# Binding a Rieske domain protein along a β-strand

An arginine ends the chain of this bacterial Rieske domain-containing protein, and it offered a binder two kinds of chemistry: a positively charged tip and a hydrocarbon stalk. The binder was a 66-residue miniprotein. Every structure here was computed, and every binding outcome was inferred from those models rather than measured.

Target: MSTLEKEKQSPETVAPTVRAIYNLGPVECIPPGEGRAFQVGNRKVVVFRSRDGNIYATQPDCPHRGGPLADGLVGPAKVICPLHSFAFNLATGQPIENTCNPLQTYPASLSDTGDILLTIDR

Starting binder: DKVIFIIDEKYPLNVETLREAFEDIGLLMSERDLKTFFNLKSFENEDVRLLMEKIGKHYYIYIEQN

Predicted structure:
Amino acid sequence: MSTLEKEKQSPETVAPTVRAIYNLGPVECIPPGEGRAFQVGNRKVVVFRSRDGNIYATQPDCPHRGGPLADGLVGPAKVICPLHSFAFNLATGQPIENTCNPLQTYPASLSDTGDILLTIDR
Amino acid sequence: DKVIFIIDEKYPLNVETLREAFEDIGLLMSERDLKTFFNLKSFENEDVRLLMEKIGKHYYIYIEQN
Repeated sequence: MSTLEKEKQSPETVAPTVRAIYNLGPVECIPPGEGRAFQVGNRKVVVFRSRDGNIYATQPDCPHRGGPLADGLVGPAKVICPLHSFAFNLATGQPIENTCNPLQTYPASLSDTGDILLTIDR
Repeated sequence: DKVIFIIDEKYPLNVETLREAFEDIGLLMSERDLKTFFNLKSFENEDVRLLMEKIGKHYYIYIEQN
């Protein structure tokens, strides 16, 4: 009996990285329950502020047909695209009960002074 | 606008890789100014203030664009 195992061909290679941390200003610029688009370097990012005080950052356009996620309905860790009502988990980017591609997400947090800190790897 | 790059010490940090990273955030600097920054670990003009330091196993580049 021969064992045909998938060989794990990926060596454990961690290429050195450059991380960019952007300060996007005070979170108060985003009303609770809303999202706002920011120009971050040469790309756009949408930051959502949920009513429970969490913040999330994603790509600006819905992966289905480009609906503007900044105009979407924001729930607990969830956004609903305004164009065709596709929903996505804001923490993971995963679609909720649909077959869309996942959203690109970015780590977002609040600084000690209440500013939005956004991390983007290059 | 404020950006902080955190760069692993094993990353090939040189004038060319700095130019590429800065271009990603919309910062365009001449080769002469990039070399000045890289050599002196600081740079400032009307449009930008830059500082680089190494802490532990990482380089930190603090970027303020006016």

That arginine, target Arg122, faced the binder's first helix, as did target Asn42. Alongside, the binder's first strand paired with a target strand: binder Lys2, Ile4, Ile6 and Asp8 made backbone hydrogen bonds to target Asn23, Ile21, Arg19 and Thr17, respectively. Binder side chains also covered target Pro16, Val18, Ala20 and Tyr22. Each mutant carried an edit to the binder and was compared with the running best, initially the starting design.

## 1. D24Y

Binder Asp24, in the first helix, formed a salt bridge with target Arg122 and hydrogen-bonded through its backbone to target Asn42. D24Y left the binder's predicted hold looser. The mutant had no reliably modelled placement, so any reason is an inference, but tyrosine removed the charge that paired with the arginine.

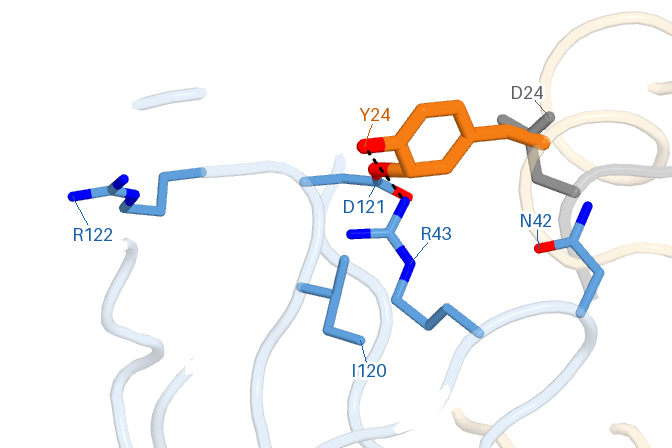
D24Y, with the old side chain in gray, the new one in orange, and target Asn42, Arg43, Ile120, Asp121 and Arg122 in blue. In every panel, a dashed line is a polar contact in that particular model; the discussion ignores those that don't recur across predictions.

## 2. D8N

At the end of the first strand, binder Asp8 rested against target Pro16 and shared a backbone hydrogen bond with target Thr17. Engineered into the running best, D8N loosened predicted binding. The mutant's position on the target was uncertain. Asparagine is similar in size and can make the same backbone bond, so the lost charge may have mattered, although the contacts did not show why.

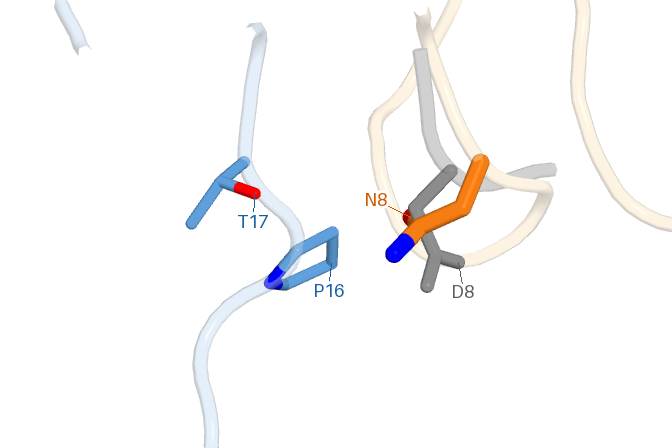
D8N laid onto the earlier design's pose, with target Pro16 and Thr17.

## 3. D24I

D24I put a branched hydrocarbon in place of the binder aspartate that met target Asn42 and Arg122. The computed call was that binding went down. No dependable arrangement of the complex emerged. Isoleucine cannot form a salt bridge, and it probably suited these polar neighbours poorly.

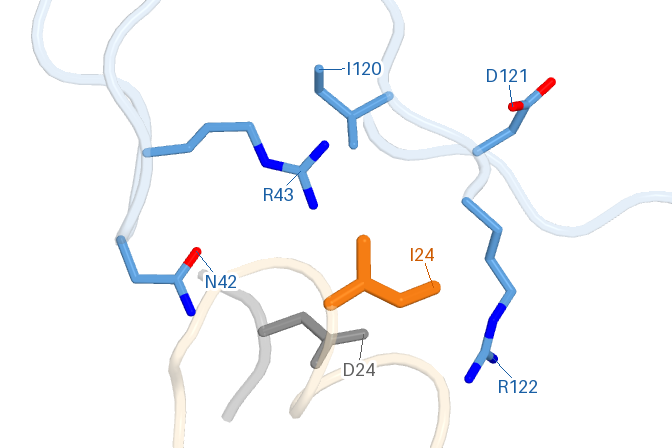
D24I with target Asn42, Arg43, Ile120, Asp121 and Arg122.

## 4. D24P

D24P exchanged the same aspartate, the partner of target Asn42 and Arg122, for proline. The modelled grip was weaker than that of the running best, and the mutant's contacts could not be trusted. Besides removing the charge, proline lacks a backbone amide hydrogen and may have distorted the helix.

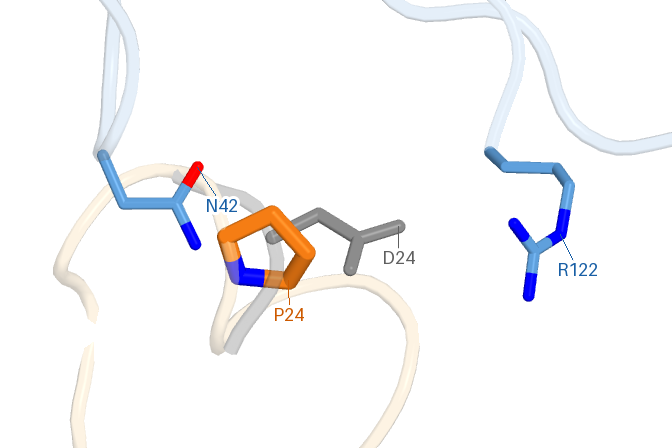
D24P beside target Asn42 and Arg122.

## 5. E23F

Binder Glu23, in the first helix, only grazed target Asn42. Built into the running best, E23F preserved predicted binding, and the edit was not carried forward. Phenylalanine found no lasting contact with the target. Tolerance of so different a residue suggested that this side chain lay largely outside the interface.

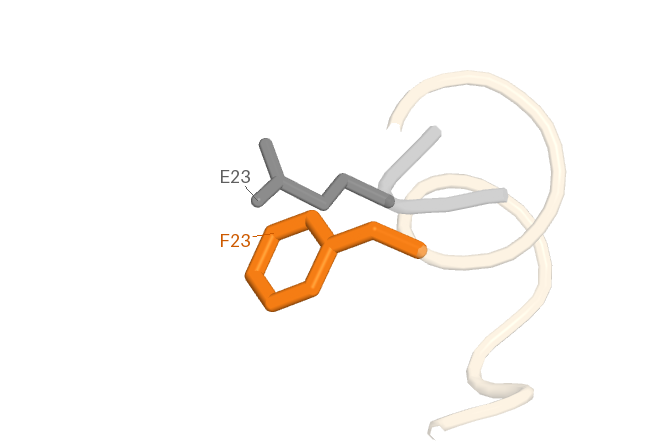
E23F, with no target residue near enough to draw.

## 6. Y11F

Binder Tyr11, in the loop after the first strand, lay against target Pro16 and Val18. For Y11F, predicted binding was flat, and tyrosine stayed. Phenylalanine kept the contact with Val18 but not Pro16, while binder Asp24 gained a hydrogen bond to target Asn42. The tyrosine hydroxyl appeared dispensable.

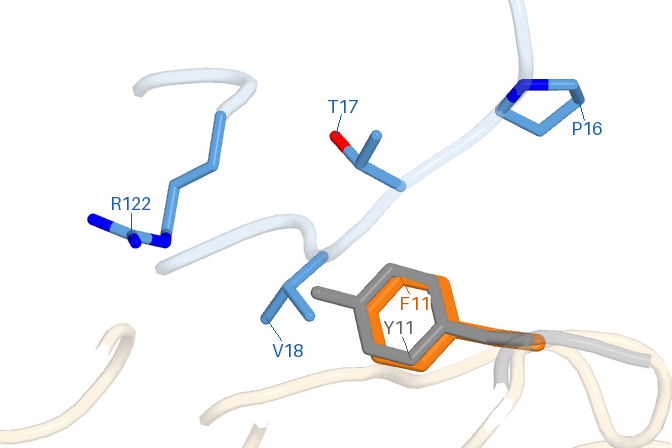
Y11F with target Pro16, Thr17, Val18 and Arg122.

## 7. F5K

Midway along the first strand, binder Phe5 covered target Val18 and Ala20. F5K left the computed hold on the target looser. The mutant could not be placed with confidence. A likely cost was bringing a charged amine, which is best surrounded by water, against nonpolar side chains.

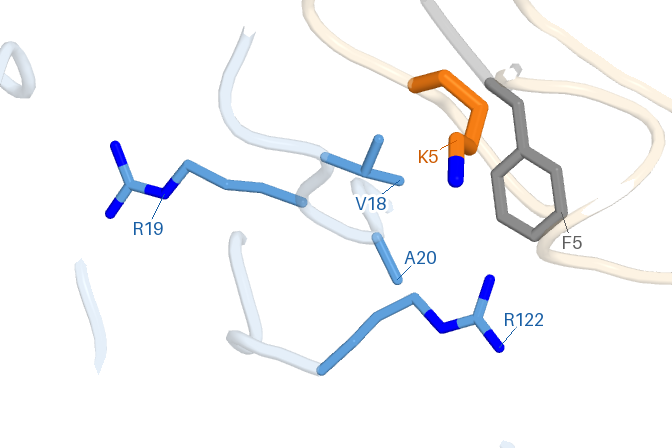
F5K with target Val18, Arg19, Ala20 and Arg122.

## 8. V3L

Binder Val3, also in the first strand, leaned on target Tyr22. Introduced into the running best, V3L weakened modelled binding. The resulting complex was too uncertain for its contacts to be read. Leucine is longer and lacks the β-branching that suits valine to strands, so shape may have counted here as well as hydrophobicity.

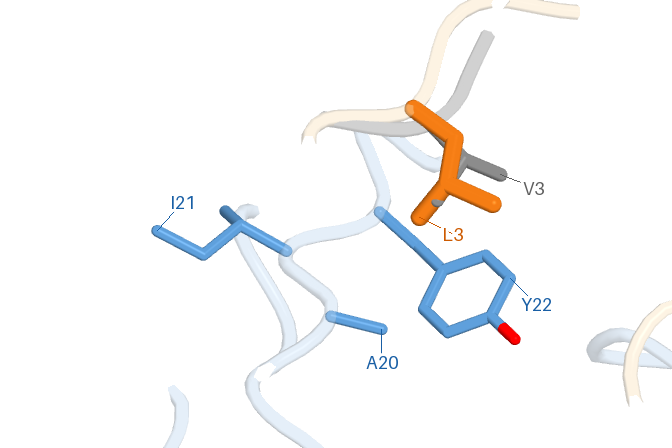
V3L beside target Ala20, Ile21 and Tyr22.

## 9. E23D

E23D shortened the binder glutamate that brushed target Asn42 while keeping its charge. The prediction was for about the same binding, so the running best stood. Asp23 hydrogen-bonded to Asn42 through its backbone, consistent with a position where the side chain mattered little.

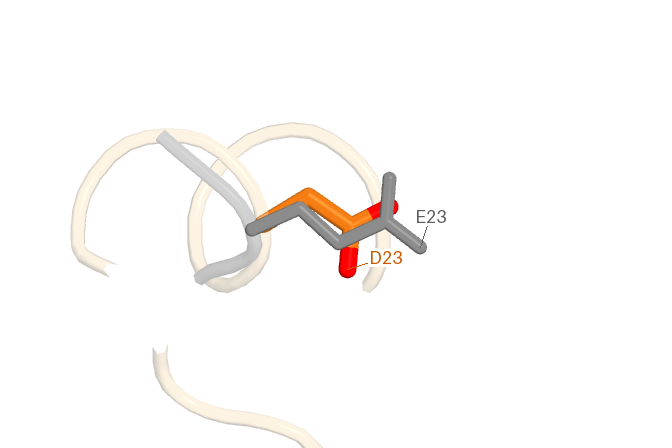
E23D, with no target residue close enough to show.

## 10. I6E

Binder Ile6 paired its backbone with target Arg19 and laid its side chain on target Ile21. I6E left the predicted hold much as it was and was not adopted. Glutamate kept the backbone bond, lay along Arg19 and formed a salt bridge with it. However, the Ile21 contact disappeared, as did the bond between the backbones of binder Asp24 and target Asn42. Gains and losses may have cancelled.

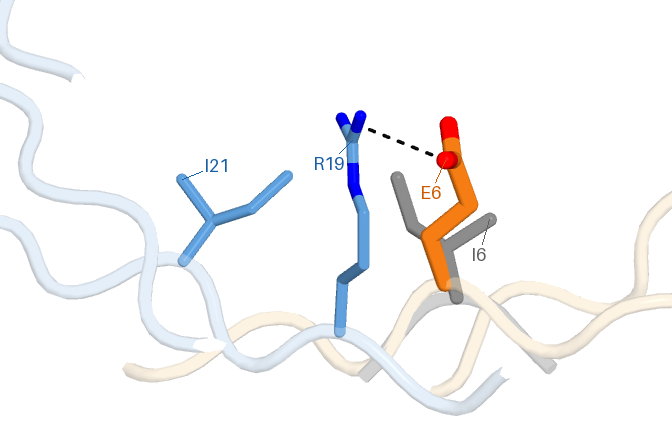
I6E with target Arg19 and Ile21.

## 11. F5L

F5L replaced the binder's aromatic ring over target Val18 and Ala20 with a smaller aliphatic group. Engineered into the running best, it tightened predicted binding and was carried forward. Leu5 sat on Ala20 alone, and binder Ala21 eased away from target Arg122. The contacts did not explain the gain, though leucine may have fitted more comfortably while keeping the patch nonpolar.

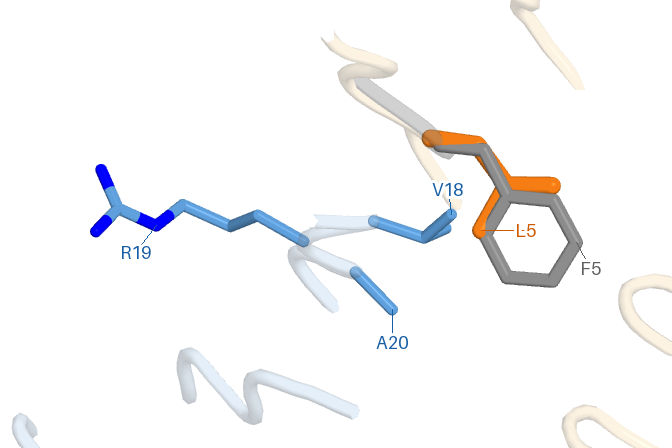
F5L beside target Val18, Arg19 and Ala20.

## 12. A21L

In the new running best, Ala21 of the binder's first helix scarcely reached target Arg122. The computed call for A21L was that binding went up, and the edit joined F5L in the running best. Leu21 touched both target Val18 and Arg122, although binder Ile6 lost some packing against target Arg19. The longer side chain probably filled space between the valine and the arginine's stalk.

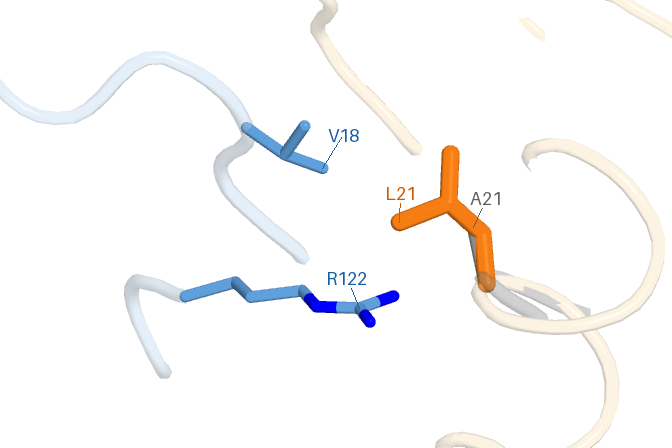
A21L with target Val18 and Arg122.

## 13. D24H

By this stage, the only steady contact of binder Asp24 was its backbone bond to target Asn42. D24H left the modelled hold looser. Histidine kept that bond and rested against target Arg122, while binder Glu23 lost a backbone hydrogen bond to Asn42. Even without a steady salt bridge, aspartate may have attracted the arginine in a way that mostly neutral histidine could not.

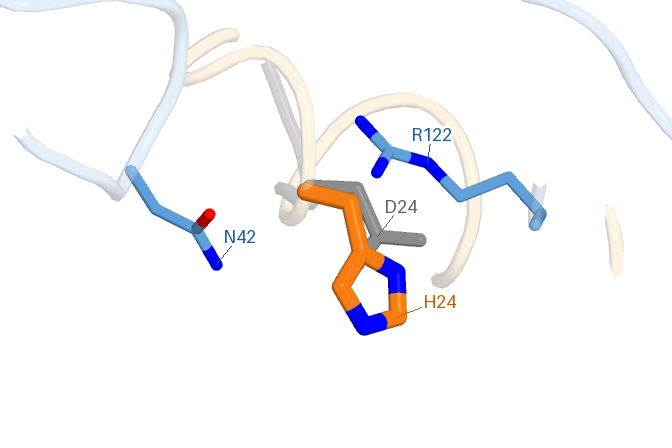
D24H beside target Asn42 and Arg122.

## 14. D24Q

D24Q put a neutral amide on the binder position whose backbone bonded to target Asn42. Placed in the running best, it loosened predicted binding. Glutamine retained the backbone bond and touched target Arg122. Every replacement of Asp24 had removed its negative charge, which was the simplest shared explanation for their results.

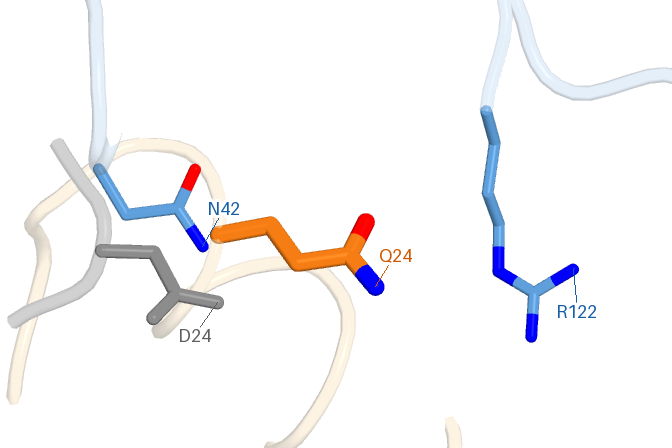
D24Q with target Asn42 and Arg122.

## 15. Y11F

Y11F was next made alongside Leu5 and Leu21, in a binder whose Tyr11 touched only target Val18. Computed binding came out level, and the edit was set aside. Phenylalanine reached target Pro16 as well as Val18. As before, either aromatic ring seemed adequate for this nonpolar surface.

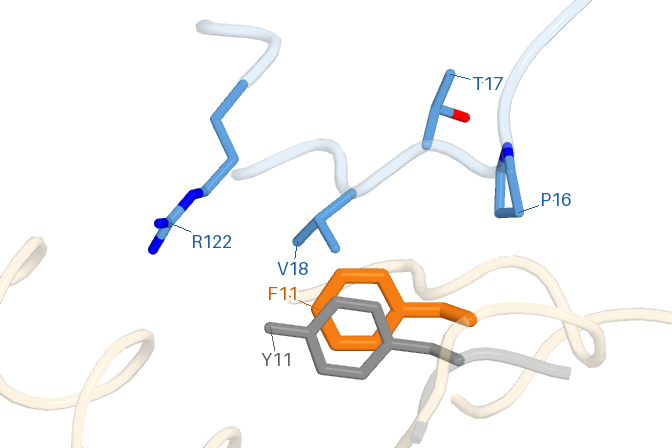
Y11F near target Pro16, Thr17, Val18 and Arg122.

## 16. I25V

Binder Ile25 reached from the first helix to target Tyr22. I25V left the expected hold about where it was, and isoleucine was retained. Valine still met Tyr22, although the backbone of binder Glu23 lost its hydrogen bond to target Asn42. A branched hydrocarbon one carbon smaller apparently covered the tyrosine well enough.

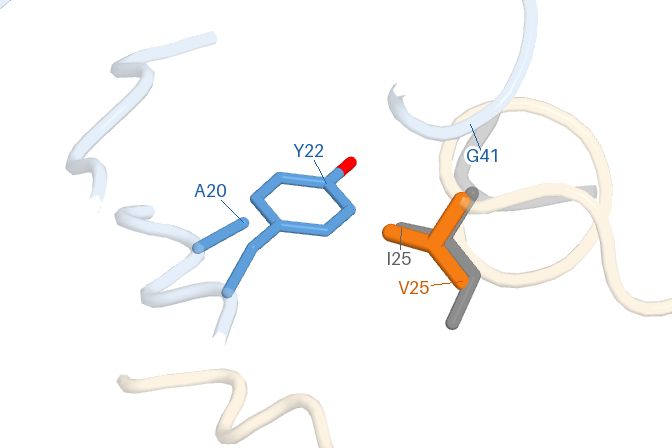
I25V with target Ala20, Tyr22 and Gly41.

## 17. L5Q

Binder Leu5 sat against target Ala20. Engineered into the running best, L5Q greatly weakened predicted binding. Glutamine only skimmed target Arg19 and Ala20, while binder Ile6 regained its packing against Arg19. As with lysine earlier, a polar group was probably a poor match for a surface that offered little to replace its hydrogen bonds with water.

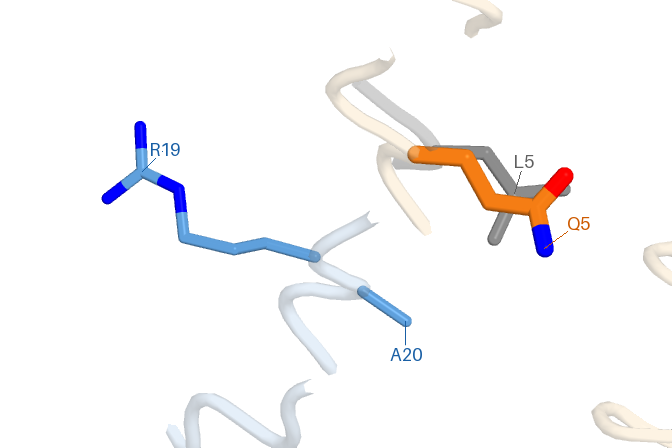
L5Q beside target Arg19 and Ala20.

## 18. V3Q

V3Q replaced the binder valine lying against target Tyr22 with a longer, polar residue. The computed call was a steep drop in binding. Glutamine still touched Tyr22, so the contacts alone did not account for it. Together with V3L, the result suggested a preference for a compact, β-branched, nonpolar side chain.

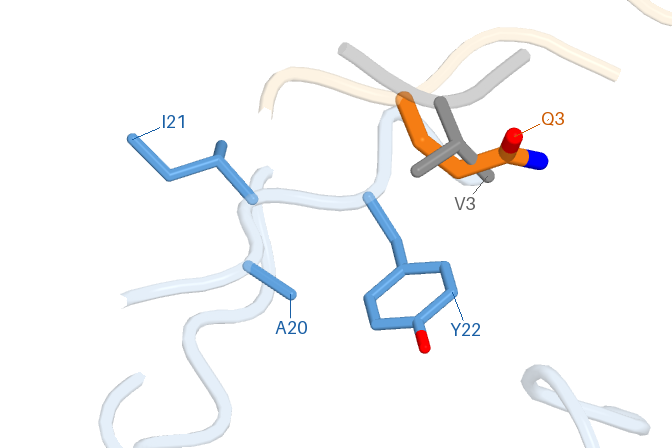
V3Q with target Ala20, Ile21 and Tyr22.

## 19. D1Q

Binder Asp1, at the start of the first strand, had no consistent partner on the target. D1Q left the predicted hold tighter, and the mutant became the running best. Glutamine hydrogen-bonded to the backbone of target Gln39. Its longer reach and its ability to donate hydrogen bonds probably helped secure this end of the strand, though removing the charge may also have contributed.

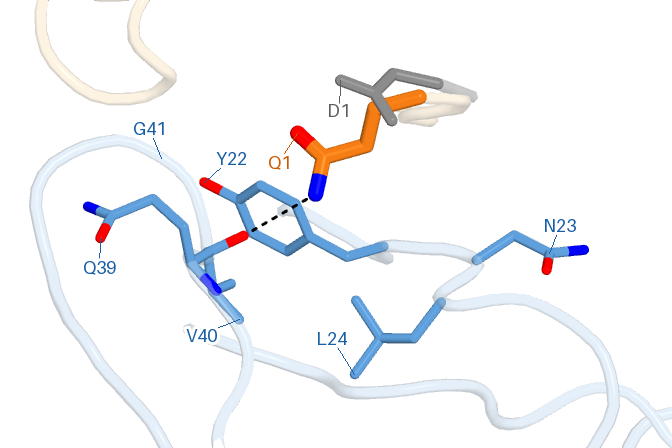
D1Q with target Tyr22, Asn23, Leu24, Gln39, Val40 and Gly41.

## What this target wants from a binder

The best design overall combined F5L, A21L and D1Q, and it was predicted to bind far better than the start, with a confidently modelled interface.

Final binder: QKVILIIDEKYPLNVETLRELFEDIGLLMSERDLKTFFNLKSFENEDVRLLMEKIGKHYYIYIEQN

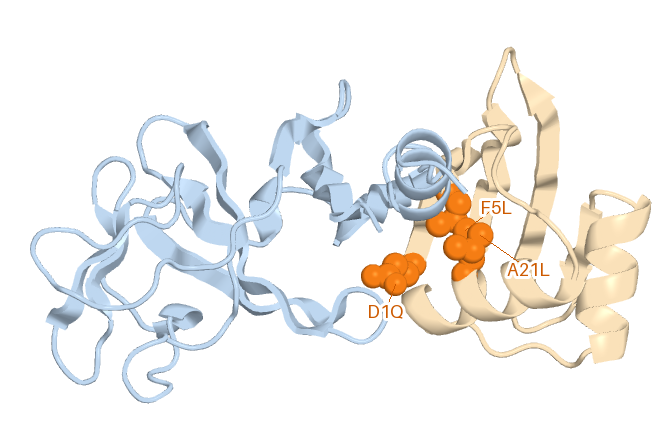
The whole final complex, with the target in pale blue, the binder in pale orange and the side chains that differ from the start as orange spheres.

The predictions favored a binder strand paired with target residues 17 to 23 through the backbone at binder positions 2, 4, 6 and 8, with well-sized nonpolar side chains alongside. Valine was the best residue tried at binder position 3, against target Tyr22, and leucine at position 5, over target Ala20. From the helix, leucine at position 21 spanned target Val18 and Arg122. Size had to suit the spot, since leucine improved on a larger residue in one place and a smaller one in another.

Among polar residues, the models preferred glutamine at binder position 1, reaching the backbone of target Gln39, and aspartate at position 8, beside target Pro16 and Thr17. They also favored aspartate at position 24, which formed a salt bridge with target Arg122 in the final complex.

Other binder positions were more forgiving. Position 6 accepted isoleucine or glutamate, position 11 tyrosine or phenylalanine, position 25 isoleucine or valine, and position 23 every residue tried.

The predictions argued against giving up the negative charge at binder position 8 or 24 and against lengthening the side chain at position 3. The largest predicted losses came from glutamine at position 3 or 5, so polar side chains there were the clearest thing to avoid.